Interviewer: The target is a ribonuclease P protein component from the Bacteroidota/Chlorobiota group: MQEKTRYRLTKQMILRGRTNFQRLFDEGHGFRSRNLVLRYRVADANAPSKAIVAFLVPKKHGRAVDRNRVRRLMREAWRLEYPNIAARLPDKGLLHIGMIWSGKPENIETPALQEVQSDLHNGIDRLLSRASSSEPD

The starting binder is a nanobody, numbered sequentially along its chain: QVQLVESGGGLVQAGDSLRLSCAASGRIGSDYVMGWFRQAPGKERERVASISLSSGNTDYADSVKGRFTISRDNAKRTLYLQMNTLKPEDTAVYYCAARRRLNYSYWGQGTQVTVSS

In silico complex, binder last:
């Protein structure tokens, strides 16, 4: 029996569209969580609370097959983390997130799922904890 | 610290225009988003309009598109909301707000807009 019920990713949960990507990179905030860069923006403050995600692997990180494998690992990590993410989102607002692979180019092996999931978990904790309250400035 | 002070609210008739102003004191960098929110009695606060200070891109609630315009004085830290063709359903307290990250951290005290038929 499976140890954990996986959250199912639907098409509505995947970030798409040229304008959406442009605004994510032009207006979003980014930070590094080990081998991932997480980039985010609030796309619609009136929308019901939701996070949607893109999985991005730059061309410099290997051949297409290797990049697709990393992309699939990022997708799986997101699926596993999404219940935790959803429970901690602000009460309202559509959040756009980019998961961008930033692993070292000399590593030709695809990272283990647990490593990607850990990088995502720690990054999401940083992202959502900073959002929750005390941002002095 | 950032402080935000709204002005320009009042009582008007349906079809009239109003212009709200939000004076900002303190440091607001180009990585901020500024916005106008409103809250009518018994309803949740909603974003009316916002502007990214890094890109100049604007966003509007569907209910105000084509009638309201958010803008910013480039030389000053003043945010405006031009409200044309006002309707009774626009009656609310309007708030100026600013955020850098996910949550709006700075809020004004609000200014009342009342639109009578």
């Amino acid at each position: 029996m499976q140890e954990k019920t996986r959250y199912r990713l639907t098409k509505q949960m995947i970030l798409r569209g040229r304008t959406n990507f442009q605004r994510l990179f032009d207006e979003g905030h980014g930070f590094r969580s080990r081998n991932l860069v997480l980039r985010y923006r609030v796309a619609d403050a009136n929308a019901p609370s939701k996070a949607i995600v893109a999985f991005l692997v730059p061309k410099k990180h290997g051949r297409a097959v290797d990049r697709n494998r990393v992309r699939r690992l990022m997708r799986e990590a997101w699926r596993l983390e999404y219940p935790n993410i959803a429970a901690r989102l602000p009460d309202k607002g559509l959040l756009h997130i980019g998961m961008i692979w930033s692993g070292k180019p000399e590593n030709i092996e695809t990272p283990a799922l647990q490593e990607v999931q850990s990088d995502l978990h720690n990054g999401i904790d940083r992202l959502l904890s900073r959002a929750s309250s005390s941002e002095p400035d | 610290q950032v402080q935000l002070v709204e002005s320009g609210g009042g009582l008007v008739q349906a079809g009239d225009s109003l212009r709200l102003s939000c004076a900002a004191s303190g440091r607001i960098g180009s990585d901020y988003v500024m916005g106008w929110f409103r809250q009518a009695p018994g309803k949740e606060r909603e974003r009316v309009a916002s502007i990214s200070l890094s890109s100049g891109n604007t966003d509007y609630a569907d209910s105000v598109k084509g009638r309201f315009t958010i803008s910013r004085d480039n030389a000053k830290r003043t945010l405006y909301l031009q409200m044309n063709t006002l309707k009774p359903e626009d009656t609310a307290v309007y708030y100026c707000a600013a955020r850098r990250r996910l949550n709006y951290s700075y809020w004004g005290q609000g200014t009342q807009v009342t639109v009578s038929s």

Where do they meet?

Designer: All structures and outcomes here are computed, and none comes from an assay. The target offers helix residues Arg23 and Glu27, strand residues His29, Tyr40, Val42 and Asp44, and its C-terminal tail. The binder's CDR2 meets the helix, CDR3 lies against the strands and tail, and framework Arg47 forms a salt bridge with the target's Asp44.

Interviewer: Take Y106S. The binder's Tyr106, in CDR3, only grazes the target's Pro136.

Designer: It is expected to reduce affinity. Serine makes no lasting contact, and losses elsewhere include the salt bridge from the binder's Glu44 to the target's Lys92. The ring may help support CDR3.

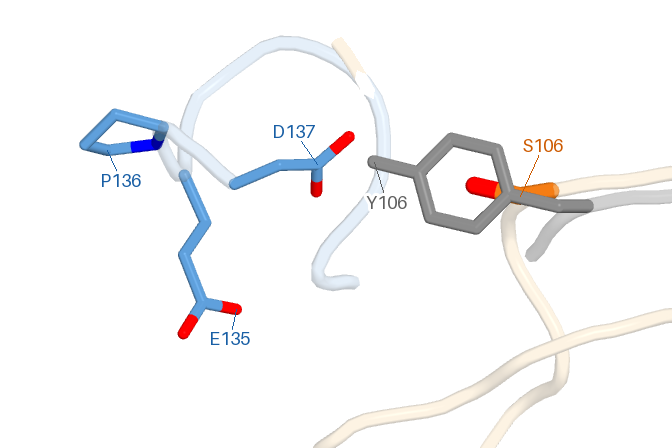
Y106S near the target's Glu135, Pro136 and Asp137, with the old side chain gray, the new one orange and target residues blue. Dashes in these pictures mark polar contacts in a single prediction; a bond that most other predictions lack is treated as absent in the text.

Interviewer: What about S55N? Ser55, in CDR2, rests against the target's Glu27 and hydrogen-bonds to it.

Designer: That is computed to be strongly unfavorable, with no reliable binding arrangement. Asparagine can also donate hydrogen bonds, so I infer that serine's small size and short reach matter.

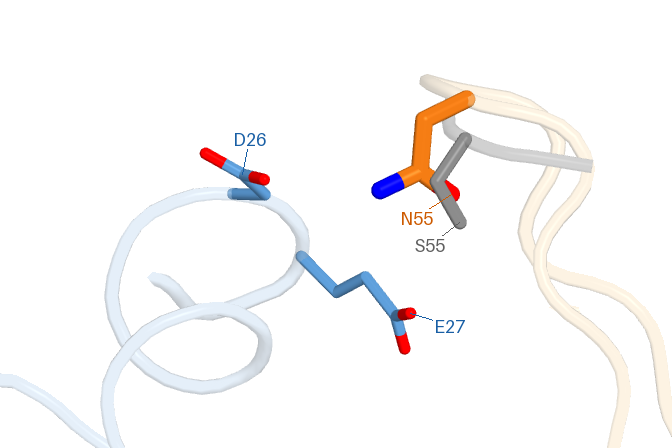
S55N beside the target's Asp26 and Glu27.

Interviewer: And D31N, where CDR1's Asp31 brushes the target's His29?

Designer: It underperforms in silico. Asn31 skims the target's Asp137 instead, and the binder shifts, losing the Arg47 salt bridge and Ser55 hydrogen bond. Removing the charge is evidently no gain in itself.

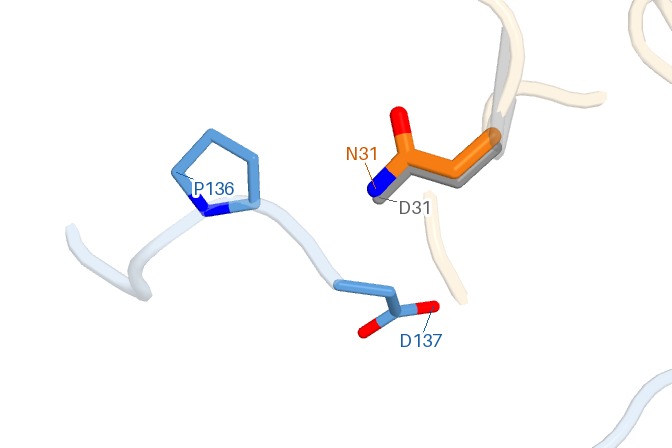
D31N near the target's Pro136 and Asp137, with the old binder laid onto the new pose.

Interviewer: S55D+Y106F changes both the serine bonded to the target's Glu27 and the tyrosine near its Pro136.

Designer: The pair is expected to reduce affinity sharply, and no trustworthy pose emerges. Aspartate would put negative charge beside two target acids, though the lost tyrosine hydroxyl could also contribute.

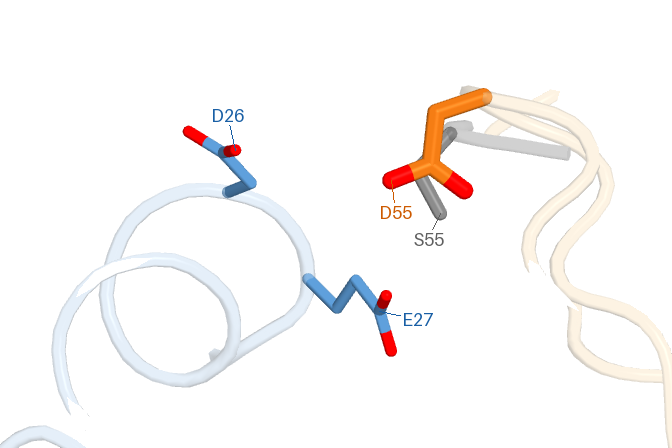
S55D beside the target's Asp26 and Glu27, with the mutant laid onto the earlier pose.

Interviewer: How does S52Y fare? Ser52, in CDR2, also leans on the target's Glu27.

Designer: It is computed to be unfavorable. Tyrosine reaches the target's His29, but the binder moves, Ser55 loses Glu27, and the Arg47 salt bridge breaks. The ring probably cannot fit without displacing CDR2.

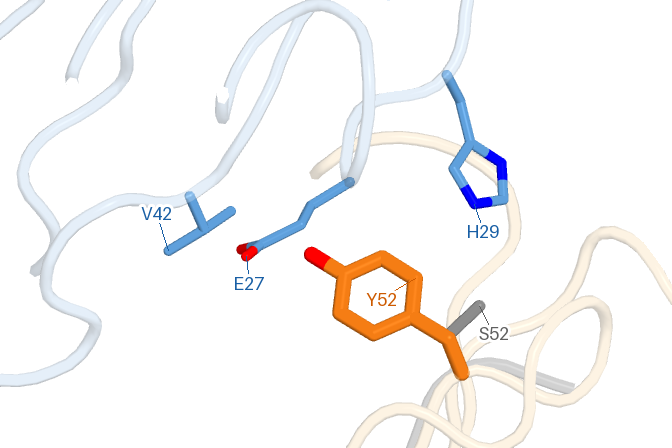
S52Y with the target's Glu27, His29 and Val42, the old binder laid onto the new pose.

Interviewer: Consider Y32L+R101Y. CDR1's Tyr32 has no stable target contact, while CDR3's Arg101 lies against the target's Arg130, positive beside positive.

Designer: This mutant underperforms badly in silico and finds no convincing placement. Either mutation could be responsible, since even a residue without target contacts may shape a loop.

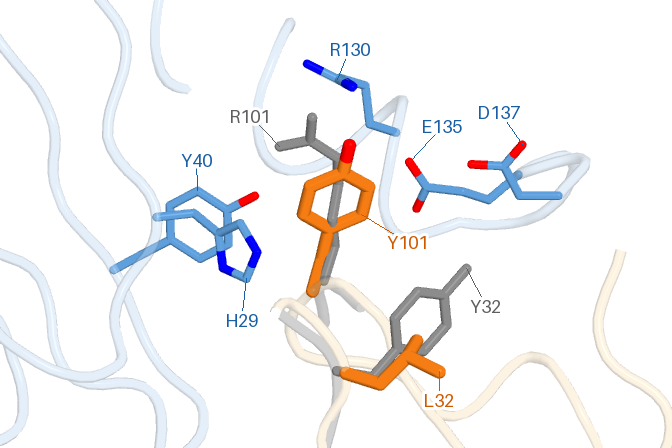
Y32L+R101Y near the target's His29, Tyr40, Arg130 and Glu135, laid onto the earlier pose.

Interviewer: R101E alone would give that neighbor of the target's Arg130 the opposite charge.

Designer: It is expected to reduce affinity greatly, leaving the pose uncertain. One close pair of like charges can mislead. The target's tail also carries Glu135 and Asp137, so a long, positive side chain may suit the wider surroundings.

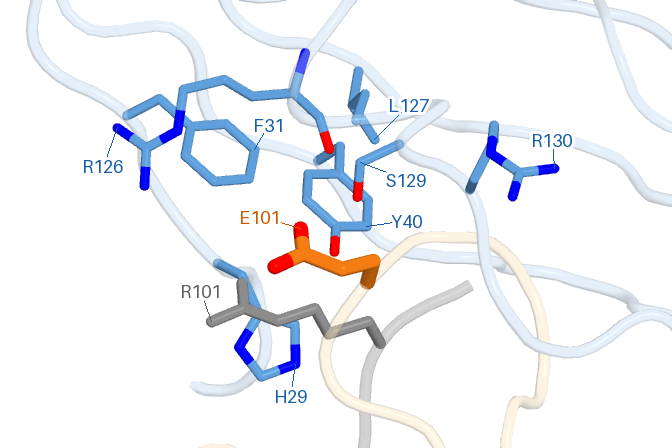
R101E with the target's His29, Tyr40, Arg126 and Arg130.

Interviewer: What of S54T+R101N? CDR2's Ser54 lightly touches the target's Asp26 and Glu27, and Arg101 still adjoins its Arg130.

Designer: Together they are computed to be highly unfavorable, without a dependable pose. Losing arginine is a plausible cause, given R101E, but threonine's contribution cannot be separated.

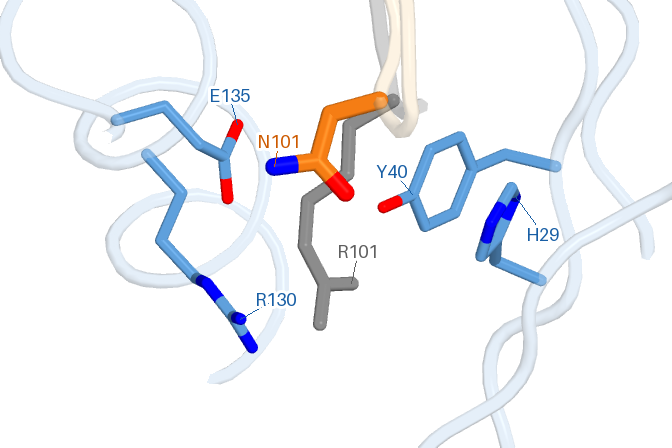
R101N near the target's His29, Tyr40, Arg130 and Glu135, laid onto the earlier pose.

Interviewer: Then N57R+L102I. CDR2's Asn57 contacts the target's Arg23 and hydrogen-bonds to Glu27. CDR3's Leu102 nestles among the target's Tyr40, Val42, Leu95, Leu127 and Ala131.

Designer: In silico it underperforms by a wide margin, with no credible complex. The new arginine could repel Arg23, and isoleucine branches closer to the backbone, which might spoil the hydrophobic fit.

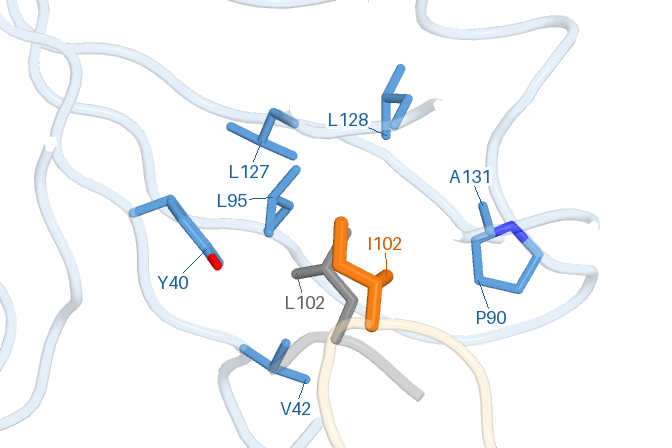
L102I among the target's Tyr40, Val42, Leu95, Leu127 and Ala131.

Interviewer: And S54A by itself, at that light contact with the target's Asp26 and Glu27?

Designer: It is expected to enhance affinity and becomes the running best. Alanine just brushes Asp26, and the binder's Arg101 no longer presses against the target's Arg130. The hydroxyl seems dispensable, though the contacts do not clearly explain the gain.

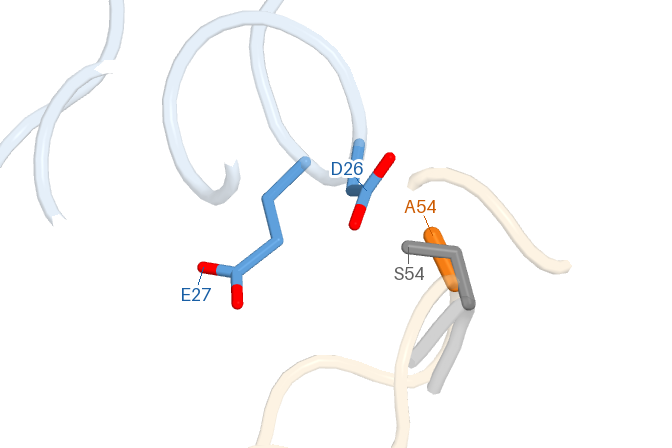
S54A beside the target's Asp26 and Glu27.

Interviewer: With Ala54 carried forward, what does S55R+N57K do? Both original residues hydrogen-bond to the target's Glu27.

Designer: It is computed to be very unfavorable, and the binder has no well-defined position. Positive charges might seem suited to a glutamate, but these long side chains probably overshoot it, and the target's Arg23 is close by.

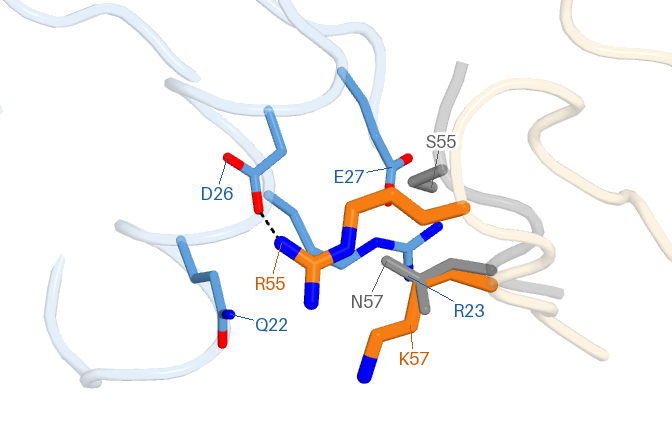
S55R+N57K near the target's Gln22, Arg23, Asp26 and Glu27.

Interviewer: How about N57I+L102V? Asn57 meets the target's Arg23 and Glu27, while Leu102's contact in the running best is the target's Tyr40.

Designer: A large reduction in affinity is expected, and the pose is unresolved. Isoleucine's side chain cannot hydrogen-bond, and valine may fall short of Tyr40. Either could account for it.

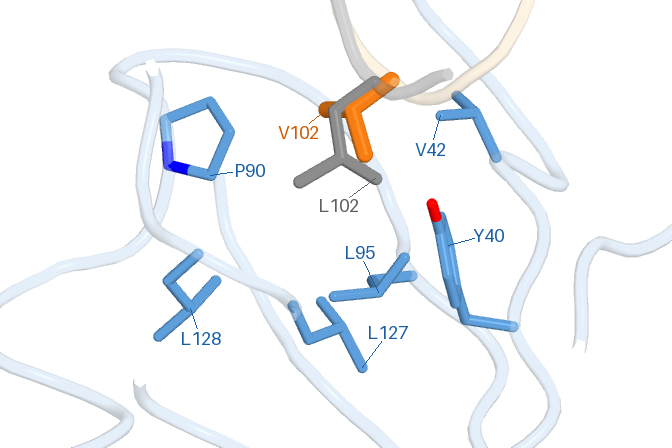
L102V near the target's Tyr40, Val42, Leu95 and Leu127, laid onto the earlier pose.

Interviewer: Take D31Q+R100H. Asp31 grazes the target's His29. CDR3's Arg100 makes a backbone hydrogen bond to His29 and rests against both it and Pro136.

Designer: This outperforms the running best in silico and replaces it. Gln31 now sits firmly against His29, while His100 keeps both the backbone bond and its contact with that residue. Glutamine's extra reach and a compact ring may enclose His29 better, but neither mutation can claim the credit alone.

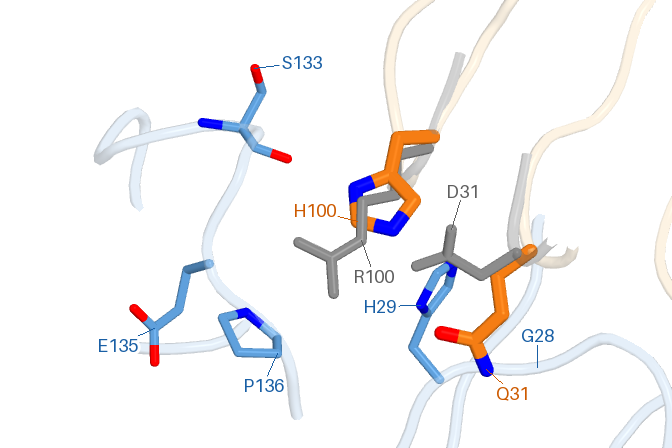
D31Q+R100H around the target's Gly28, His29, Glu135 and Pro136.

Interviewer: On top of Gln31, Ala54 and His100 comes S55T+R99H. Ser55 bonds to the target's Glu27, and CDR3's Arg99 lies against its Val42.

Designer: That is computed to be severely unfavorable, with no placement to rely on. Threonine keeps a hydroxyl but may crowd the site, while histidine may miss the contact that arginine's long chain makes with Val42.

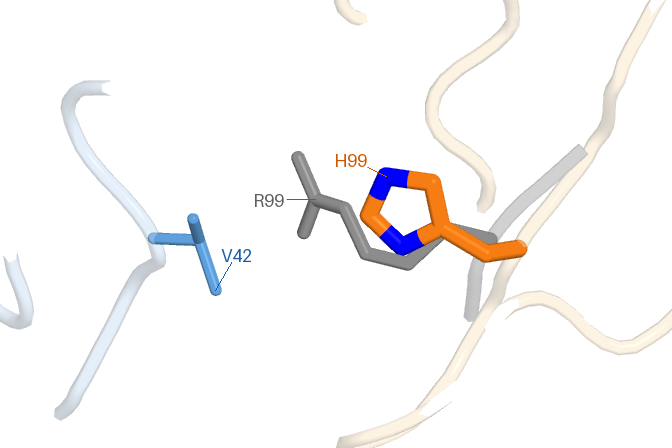
R99H by the target's Val42, laid onto the earlier pose.

Interviewer: What about H100Y, changing the ring that lies against the target's His29?

Designer: It underperforms heavily in silico. Tyrosine retains that contact and the backbone bond, but the binder's Gln31 loses its hold on His29. Perhaps the larger ring crowds it out, although that only partly explains so large a drop.

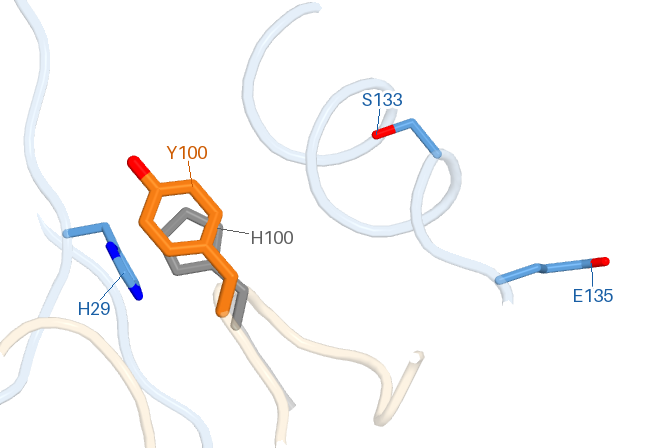
H100Y with the target's His29, Ser133 and Glu135.

Interviewer: And H100K, at the same contact with the target's His29?

Designer: Lysine is expected to reduce affinity. The backbone bond survives, but the side chain leaves His29 for the target's Glu135, with which the binder's Arg101 gains a salt bridge. Those contacts apparently do not make up for leaving His29.

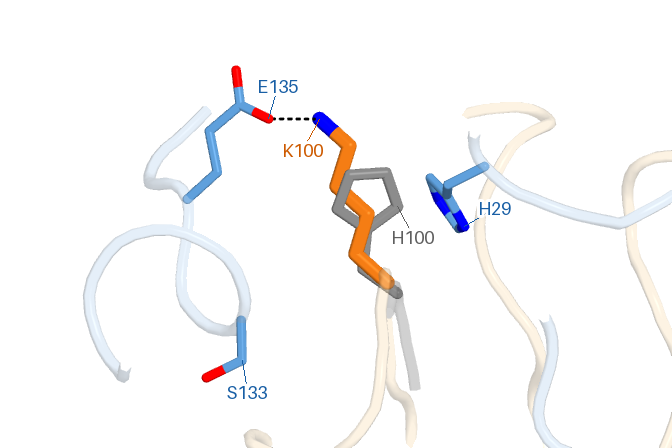
H100K with the target's His29, Ser133 and Glu135.

Interviewer: Q31Y replaces the binder's glutamine resting on the target's His29.

Designer: The change is computed to be unfavorable. Tyrosine still lies against His29, so the contacts offer no explanation. A flexible amide may simply fit better than a rigid ring.

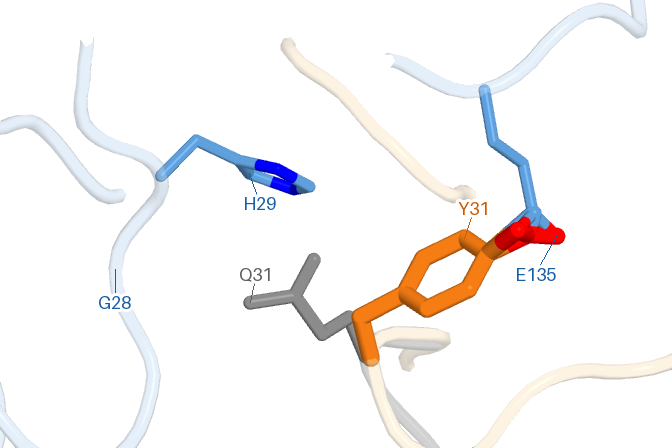
Q31Y near the target's Gly28, His29 and Glu135.

Interviewer: Consider H100K+R101N. His100 holds the target's His29, and Arg101 now lies against His29 and Tyr40 and hydrogen-bonds to the backbone of Glu135.

Designer: This mutant underperforms markedly in silico. Lys100 keeps only the backbone bond, Asn101 just skims the target's His29, Tyr40 and Arg130, and Gln31 loses its contact. The drop exceeds that of H100K alone, suggesting that arginine's reach matters at 101.

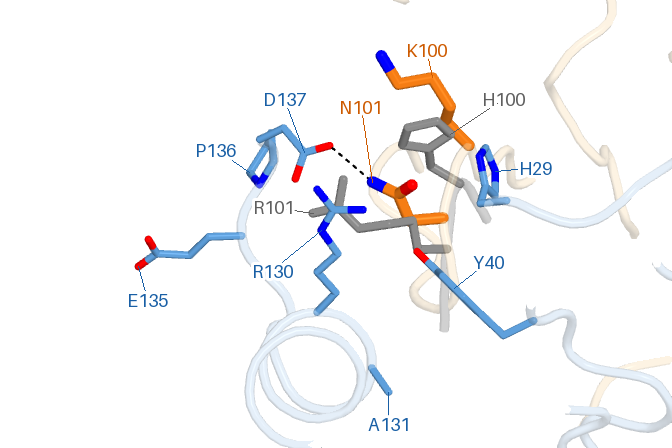
H100K+R101N with the target's His29, Tyr40, Arg130 and Glu135.

Interviewer: Which design comes out best overall?

Designer: The one carrying D31Q+S54A+R100H. It far outperforms the start in silico and has a confidently predicted interface. Its sequence is: QVQLVESGGGLVQAGDSLRLSCAASGRIGSQYVMGWFRQAPGKERERVASISLASGNTDYADSVKGRFTISRDNAKRTLYLQMNTLKPEDTAVYYCAARHRLNYSYWGQGTQVTVSS

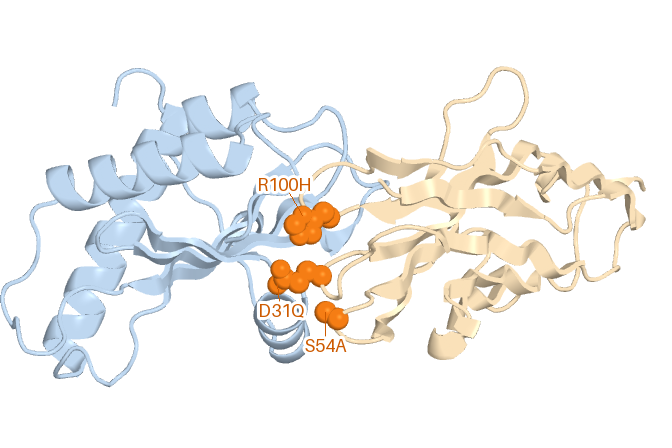
The final complex, with the target pale blue, the binder pale orange and side chains that differ from the start as orange spheres.

Interviewer: So what does this target want from a binder?

Designer: At the target's helix, the predictions favor small, neutral residues in CDR2. Ser55 and Asn57 hydrogen-bond to Glu27, with Ser52 and Ala54 alongside, while the binder's Asp59 pairs with Arg23. Framework Arg47 supplies another salt bridge, to the target's Asp44.

Around the target's His29, they favor the binder's Gln31 and His100 together, plus a long Arg101 that also reaches Tyr40 and the Glu135 backbone. The binder's Arg99 and Leu102 cover the target's Val42 and Tyr40, although mutations at 57, 99 and 102 appear only in pairs, so those preferences are less certain.

They argue against enlarging the binder's Ser52 or Ser55, putting tyrosine at 31 or 100, putting lysine at 100, trimming Tyr106 to serine, or replacing Arg101 merely because a like charge sits nearby.